# Fitting a nanobody to a bacterial EthD domain-containing protein

The surface this nanobody covers on its target, a bacterial EthD domain-containing protein, is largely helical and rich in small side chains. Beside it lie a strand bearing a leucine and loops bearing charged and polar residues. All structures and binding effects described here are computed estimates that experiments would have to confirm.

Target sequence: MIVLSVLYPKSAGSRFDYEYYLTKHMPLAAARFSSMTKSTVMRGVSAPDGSAAAYEVITLLEFPSAEALAADMAAHGAEVTGDVANATDIQPVLQISEVVEPQGNSLDL

Starting nanobody: QLQLVESGGGLVQAGGSMRLSCAASRNFRPLVMGWHRQAPGKQRELVAKIALIFTEYADSVKGRFTISRDNTKNTVYLQMNSLKVEDTAVYYCAAKVYKRKDDYWGQGTQVTVSS

Predicted structure:
């Protein structure tokens, strides 16, 4: 399973329109990225010590394979990424990751 | 305020190459930047667009033109190869800014391709 992480770094004066992002941008992404199987949008709360979150938003987009992701990005990446400018002035950082499972995932007591 | 400064235009023979540059103001890093062109008596048309790392080209320039971005210089480039007389136009740099209905435009640079 392949995940595209879209990281929106928080900085002084940065703006993020959650209503546009959740009701316009994310539906656009889902409509265009036909191979995408799940999306998760996380709003930054804080660092563990209570200080400011490093990221305003973290968005995870799941794809079944690197090939499926590459095809959707080639066909629709410019349109979907371009629409981000309607939601925020933050320049996102993108990362492609493979899901890896930790060994011994259950607790035996 | 966002300012876009184009450079690199001029006169070139058909078959030649030219590189256009567009620098955005230091305090702005527009997510979307691109190039449009307008020939005399024609509508302004998209040539190339870059949204973060993703590129899009007009069919008429695919394989001949390349858009790229240098984030350290806050600059977008248009490399134009195998130029044709039909590529003669004023080339405009454009950027999309959050919560602005209209794109920001540079003043334009003339590209003239002679036969």

Numbering is sequential along each chain, without an antibody scheme. Every mutation is in the binder, whose binding loops are CDR1, CDR2 and CDR3. Each design builds on the best design so far, and its mutations carry forward only if predicted binding improves.

## CDR1 and CDR2 against the helical surface

Binder L31 rests on target V84 and A85, binder F54 covers target M73, G77, A78, T81 and L94, and binder I53 makes no lasting contact. What is the expected outcome of L31K, I53L and F54V together?

Probably much diminished binding. The nanobody can no longer be placed reliably on the target. Lysine may bring charge into a nonpolar contact, and valine may be too short to replace the ring, but their effects cannot be separated.

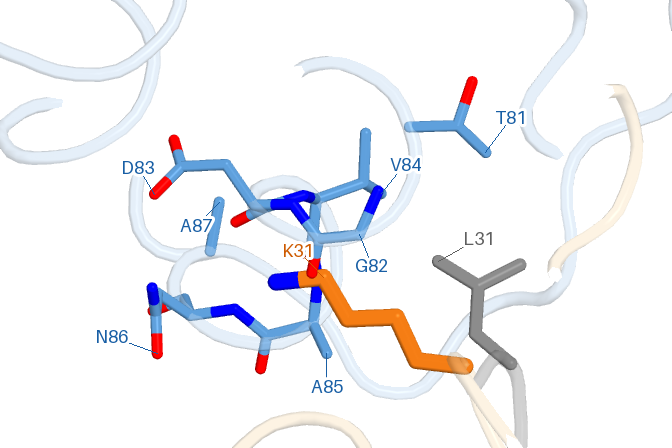
L31K is shown on the earlier pose, with the old side chain gray, the new one orange and target residues, including V84 and A85, blue. These views use one predicted model apiece and draw its polar contacts as dashes; the description keeps to bonds found in a majority of the models.

Binder A51 sits against target T81, while binder E56 grazes target A78. What do A51M and E56L do to binding when combined with L31W, beside target V84 and A85?

They are predicted to impair it severely, leaving no clear binding arrangement. Tryptophan and methionine both add bulk where the partners already meet, so crowding is plausible.

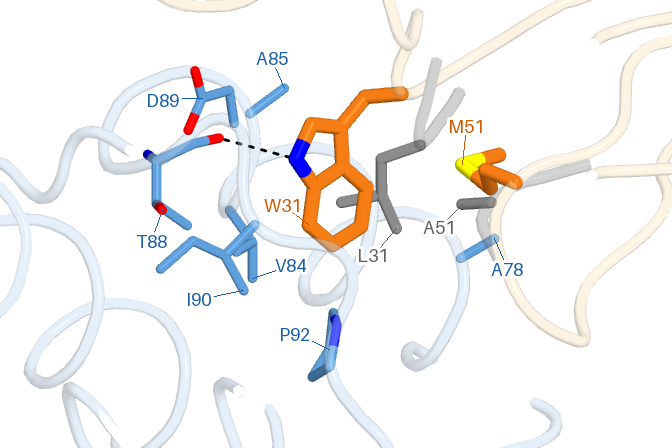
L31W and A51M are shown near target A78, V84, A85 and P92.

Binder V32 lies over target G82, binder E56 skims target A78, and binder K101 has no regular partner. If V32L, E56D and K101R were the only differences, would binding remain the same?

No, it is predicted to increase, and all three carry forward. The new residues keep their predecessors' contact pattern, which leaves the gain unexplained. Leucine might better fill the space over the target's glycine, though no mutation is isolated here.

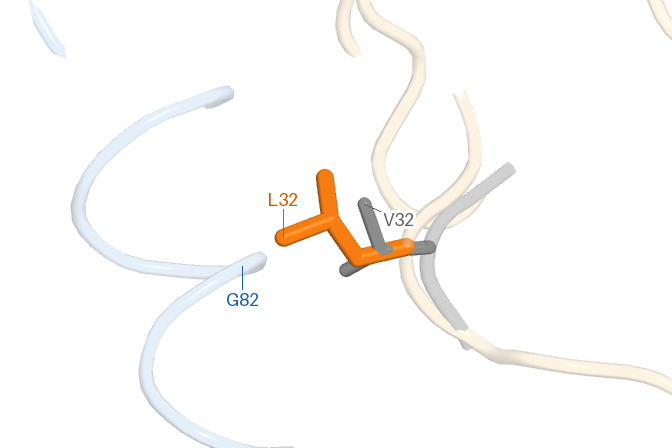
V32L is shown beside target G82.

Binder L31 and L32 now cover target V84, A85 and G82, and binder F54 spans the patch around target M73. How would binding shift with L31Y, L32N and F54N?

It would likely weaken sharply, and no dependable docking emerges. Two hydrophobic residues become polar asparagines, which are costly to bury without hydrogen-bond partners, and the larger tyrosine may also fit poorly.

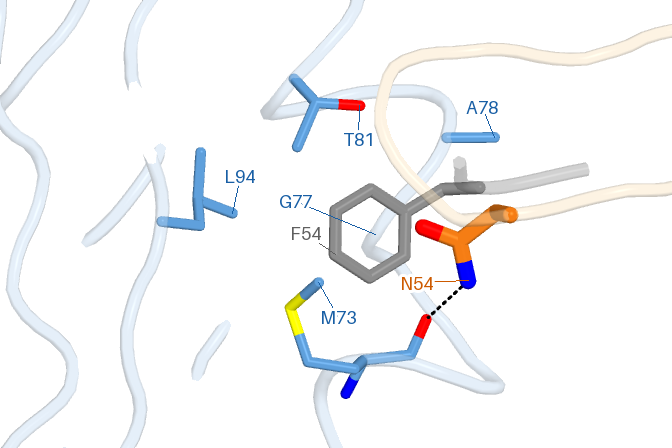
F54N is shown with target M73, G77, A78, T81 and L94.

## The CDR2 patch and its CDR3 neighbors

Binder L52 touches target T81, Q91 and L94. Does L52M raise, lower or preserve binding?

It roughly preserves predicted binding, so leucine stays. Methionine trades target Q91 for P92, while binder A51 loses a contact with target A78. The site seems to accept either of these similarly sized hydrophobic side chains.

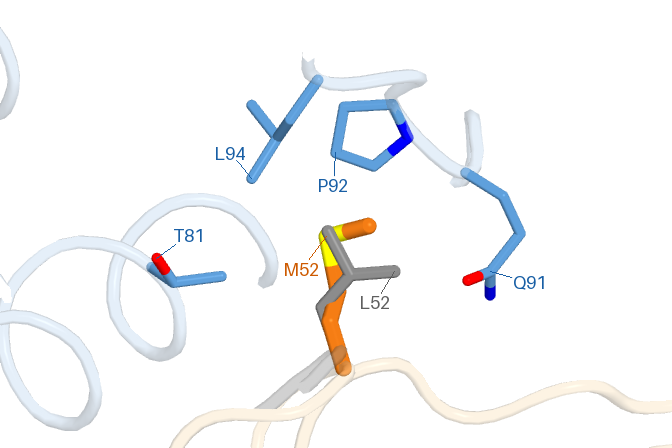
L52M is shown with target T81, Q91, P92 and L94.

Binder Y98 nestles among target R15, D17 and N86 through D89, binder K96 leans on target A85, and binder D56 brushes target A78. What outcome should we expect from D56V, K96P and Y98M?

Probably a large loss of binding, with the nanobody's placement becoming uncertain. Removing a broadly contacting ring could be responsible, as could a proline that distorts CDR3.

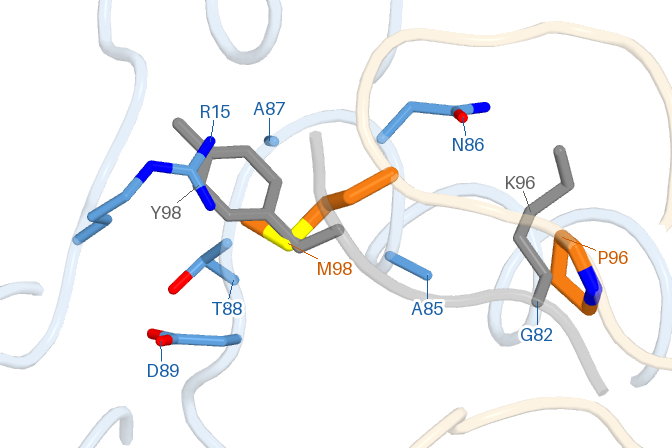
Y98M and K96P are shown near target R15 and A85 through D89.

The methyl group of binder A51 meets target A78 and T81. What does A51H do to binding?

It greatly impairs predicted binding, and no convincing complex forms in the model. Because this mutation stands alone, it suggests that there is too little room for a ring against the helix.

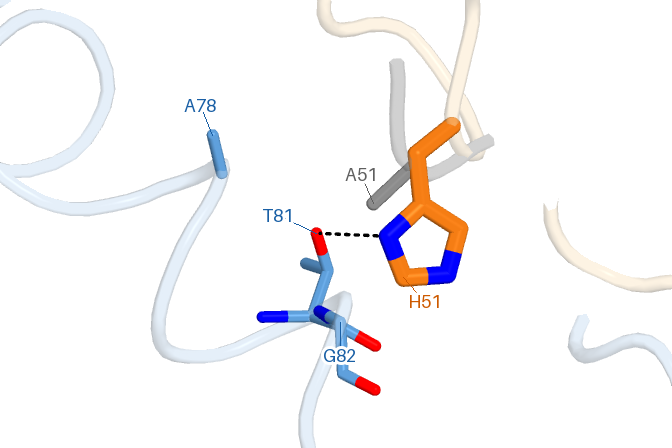
A51H is shown with target A78, T81 and G82.

Binder F54 lies across target M73, G77, A78, T81 and L94. If F54Y were the only difference, would binding remain the same?

Yes, it is expected to stay about the same, and phenylalanine is kept. Tyrosine retains the helical contacts but loses target L94. Binder L31 exchanges target A85 for P92, and binder K96 settles against target N86. The shared aromatic ring probably does most of the work.

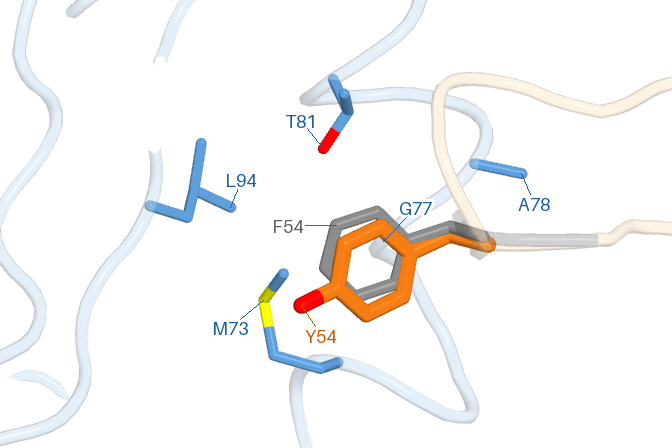
F54Y is shown with target M73, G77, A78, T81 and L94.

## CDR3 and the charged loops

Binder L52 meets target T81, Q91 and L94, binder Y98 lies between the target loops carrying R15 and D89, and binder D103 has no stable contact. How would binding shift with L52M, Y98F and D103Y?

It would probably strengthen, making this the best design so far. Binder F98 keeps the tyrosine's neighbors, M52 again swaps target Q91 for P92, and binder Y103 finds no steady partner. Binder L31 moves from target A85 to P92, and binder A51 loses target A78. Since L52M alone changes little, the gain may involve the other mutations or the combination, but the contacts do not settle it.

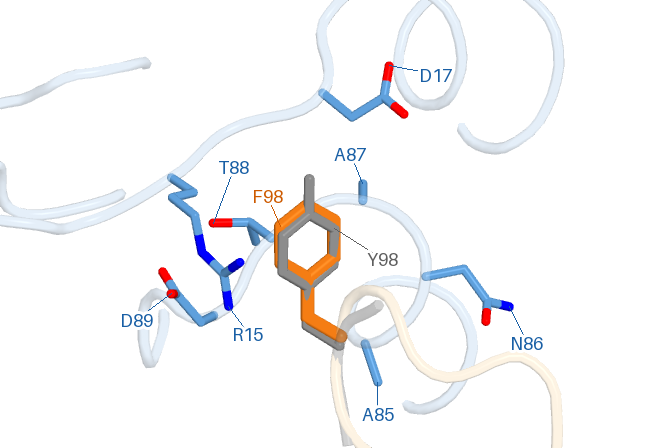
Y98F is shown with target R15, D17 and A85 through D89.

Binder K99, which forms a salt bridge with target D17 in the starting design, now only grazes target R15 and D17. Does K99P raise, lower or preserve binding?

It raises predicted binding and is kept. Proline itself just brushes target R15, but binder R101 gains a salt bridge with target D17, and binder F98 gains a backbone hydrogen bond to target R15. Binder K49 also reaches target A78, while binder K96 leaves target A85. Proline restricts the backbone, so it may shape the loop to present its neighbors better.

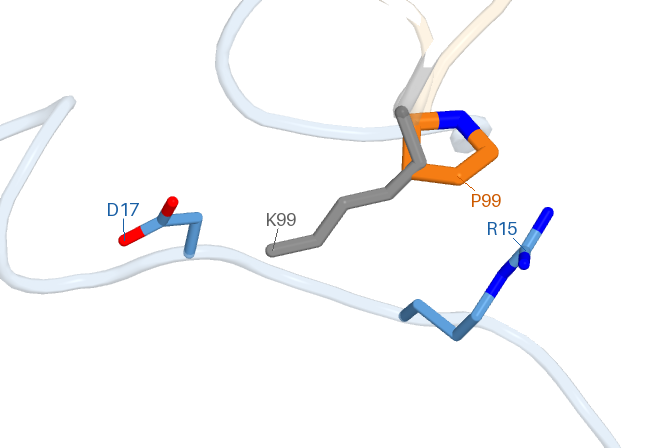
K99P is shown with target R15 and D17.

Besides pairing with target D17, binder R101 touches target Y20 and N86 and hydrogen-bonds to the latter's backbone. Binder D56 and P99 lightly touch target A78 and R15, respectively. What is the expected outcome of D56E, P99K and R101K?

Probably far weaker binding. Binder K99 takes over the salt bridge, but K101 has no lasting contact and F98 loses its backbone hydrogen bond. Binder E56 remains peripheral. A bridge to target D17 seems insufficient to replace the network that proline and arginine support.

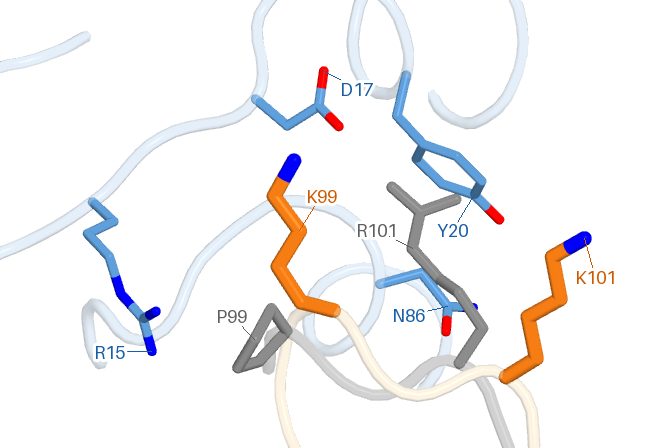
R101K and P99K are shown with target R15, D17, Y20 and N86.

## Around target A78 and T81

In the best design so far, binder A51 rests on target T81. What does A51L do to binding?

It is predicted to impair binding badly, with no reliable fit remaining. Nonpolar leucine fares like histidine, which points to size as the likely problem.

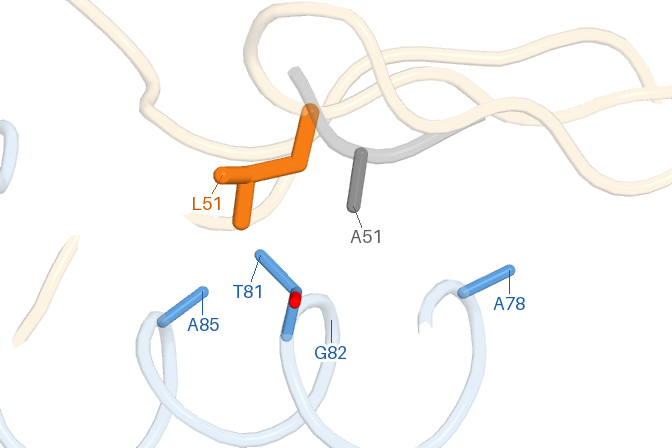
A51L is shown with target A78, T81, G82 and A85.

Binder D56 only just reaches target A78. With D56E as the sole difference, would binding remain the same?

Yes, predicted binding is about equal, so aspartate stays. Glutamate skims target A78 and E79, and binder K49 loses target A78. This tolerance suggests that the loss with D56E, P99K and R101K comes mainly from CDR3.

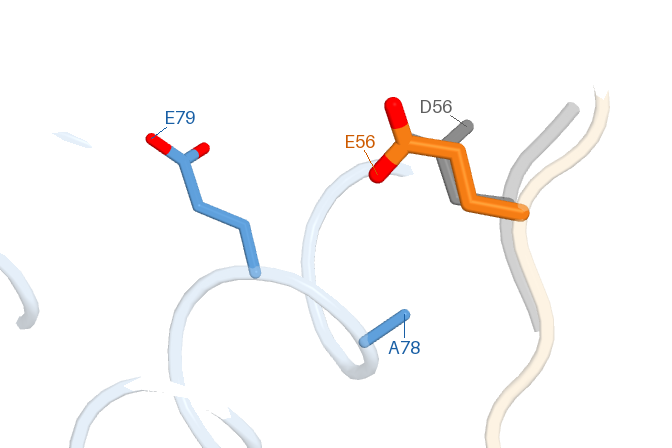
D56E is shown with target A78 and E79.

## Along target A85 to L94

Binder M52 contacts target T81 and L94, binder V97 grazes target A85, and binder R101 engages target D17, Y20 and N86. How would binding shift with M52H, V97W and R101W?

It would likely weaken greatly, and the model finds no trustworthy arrangement. Tryptophan cannot reproduce arginine's salt bridge, though added bulk or histidine's polarity could matter too.

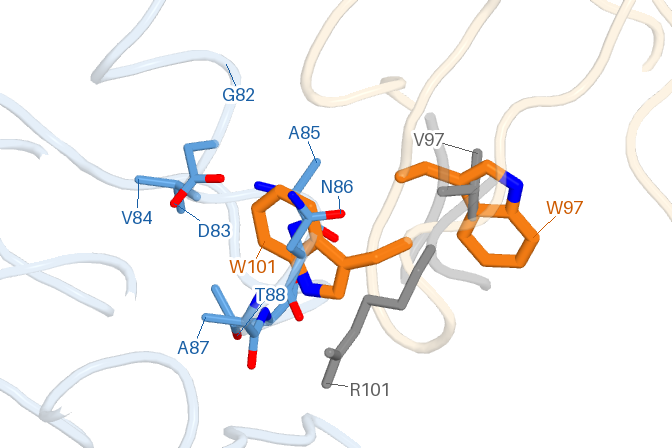
R101W and V97W are shown on the earlier pose with target G82 through T88.

Binder R29 makes a backbone hydrogen bond to target Q91, binder L31 touches target V84, A85 and P92, and binder L32 covers target G82. Do R29N, L31N and L32F raise, lower or preserve binding?

They lower predicted binding steeply, leaving the docking unresolved. Asparagine at binder position 31 may sacrifice hydrophobic packing, and phenylalanine may crowd the helix, but no single cause is established.

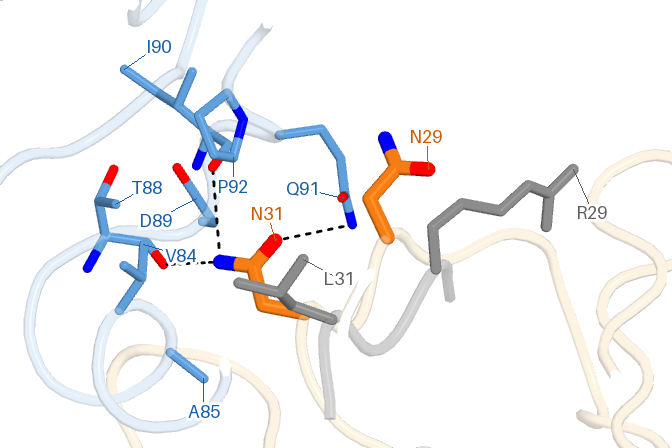
L31N and R29N are shown near target V84, A85, Q91 and P92.

Binder A51 meets target T81, binder V97 brushes target A85, and binder F98 fits among target R15, D17 and N86 through D89. What should we expect from A51T, V97M and F98L?

Probably much poorer binding, without a well-defined complex. Threonine enlarges an apparently cramped position and leucine lacks the flat ring, so either could contribute, as could methionine.

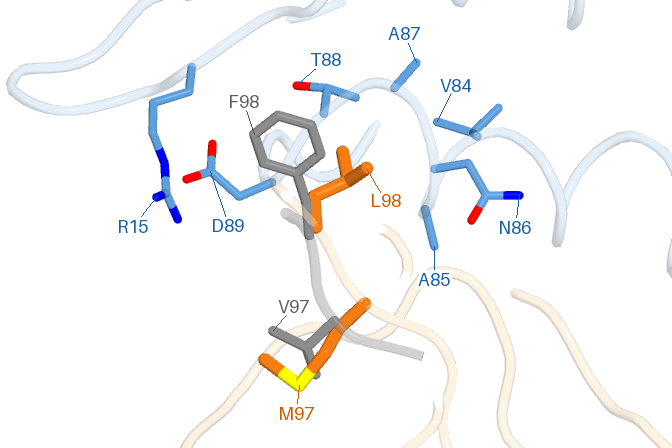
F98L and V97M are shown on the earlier pose with target R15 and V84 through D89.

## The whole interface

The best design overall carries V32L, L52M, E56D, Y98F, K99P, K101R and D103Y. It is predicted to bind far better than the starting nanobody, with moderate confidence in the modelled interface.

Its sequence: QLQLVESGGGLVQAGGSMRLSCAASRNFRPLLMGWHRQAPGKQRELVAKIAMIFTDYADSVKGRFTISRDNTKNTVYLQMNSLKVEDTAVYYCAAKVFPRRDYYWGQGTQVTVSS

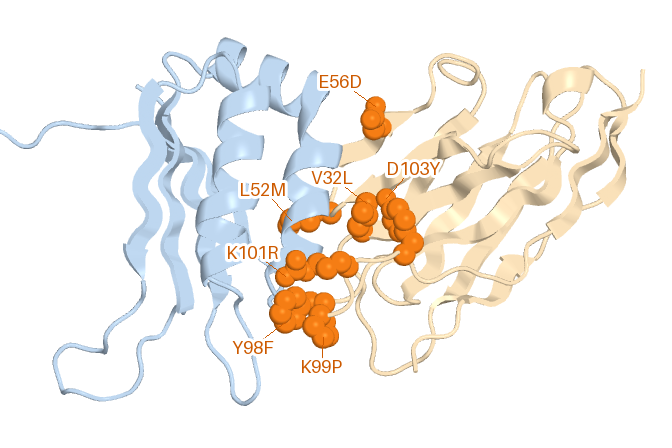
The whole complex is shown with the target pale blue, the binder pale orange and side chains that differ from the start as orange spheres.

Over the target's helical surface and adjoining strand, the predictions favor closely fitted hydrophobic binder residues: leucines at 31 and 32, a small alanine at 51, leucine or methionine at 52, and phenylalanine or tyrosine at 54. Peripheral position 56 accepts either acidic residue.

In CDR3, they favor an aromatic ring at 98, proline at 99, and arginine at 101 reaching target D17, Y20 and N86. They argue most directly against enlarging binder position 51. Polar replacements at the hydrophobic contacts and removal of either aromatic ring also look unfavorable, although that evidence comes only from combined mutations.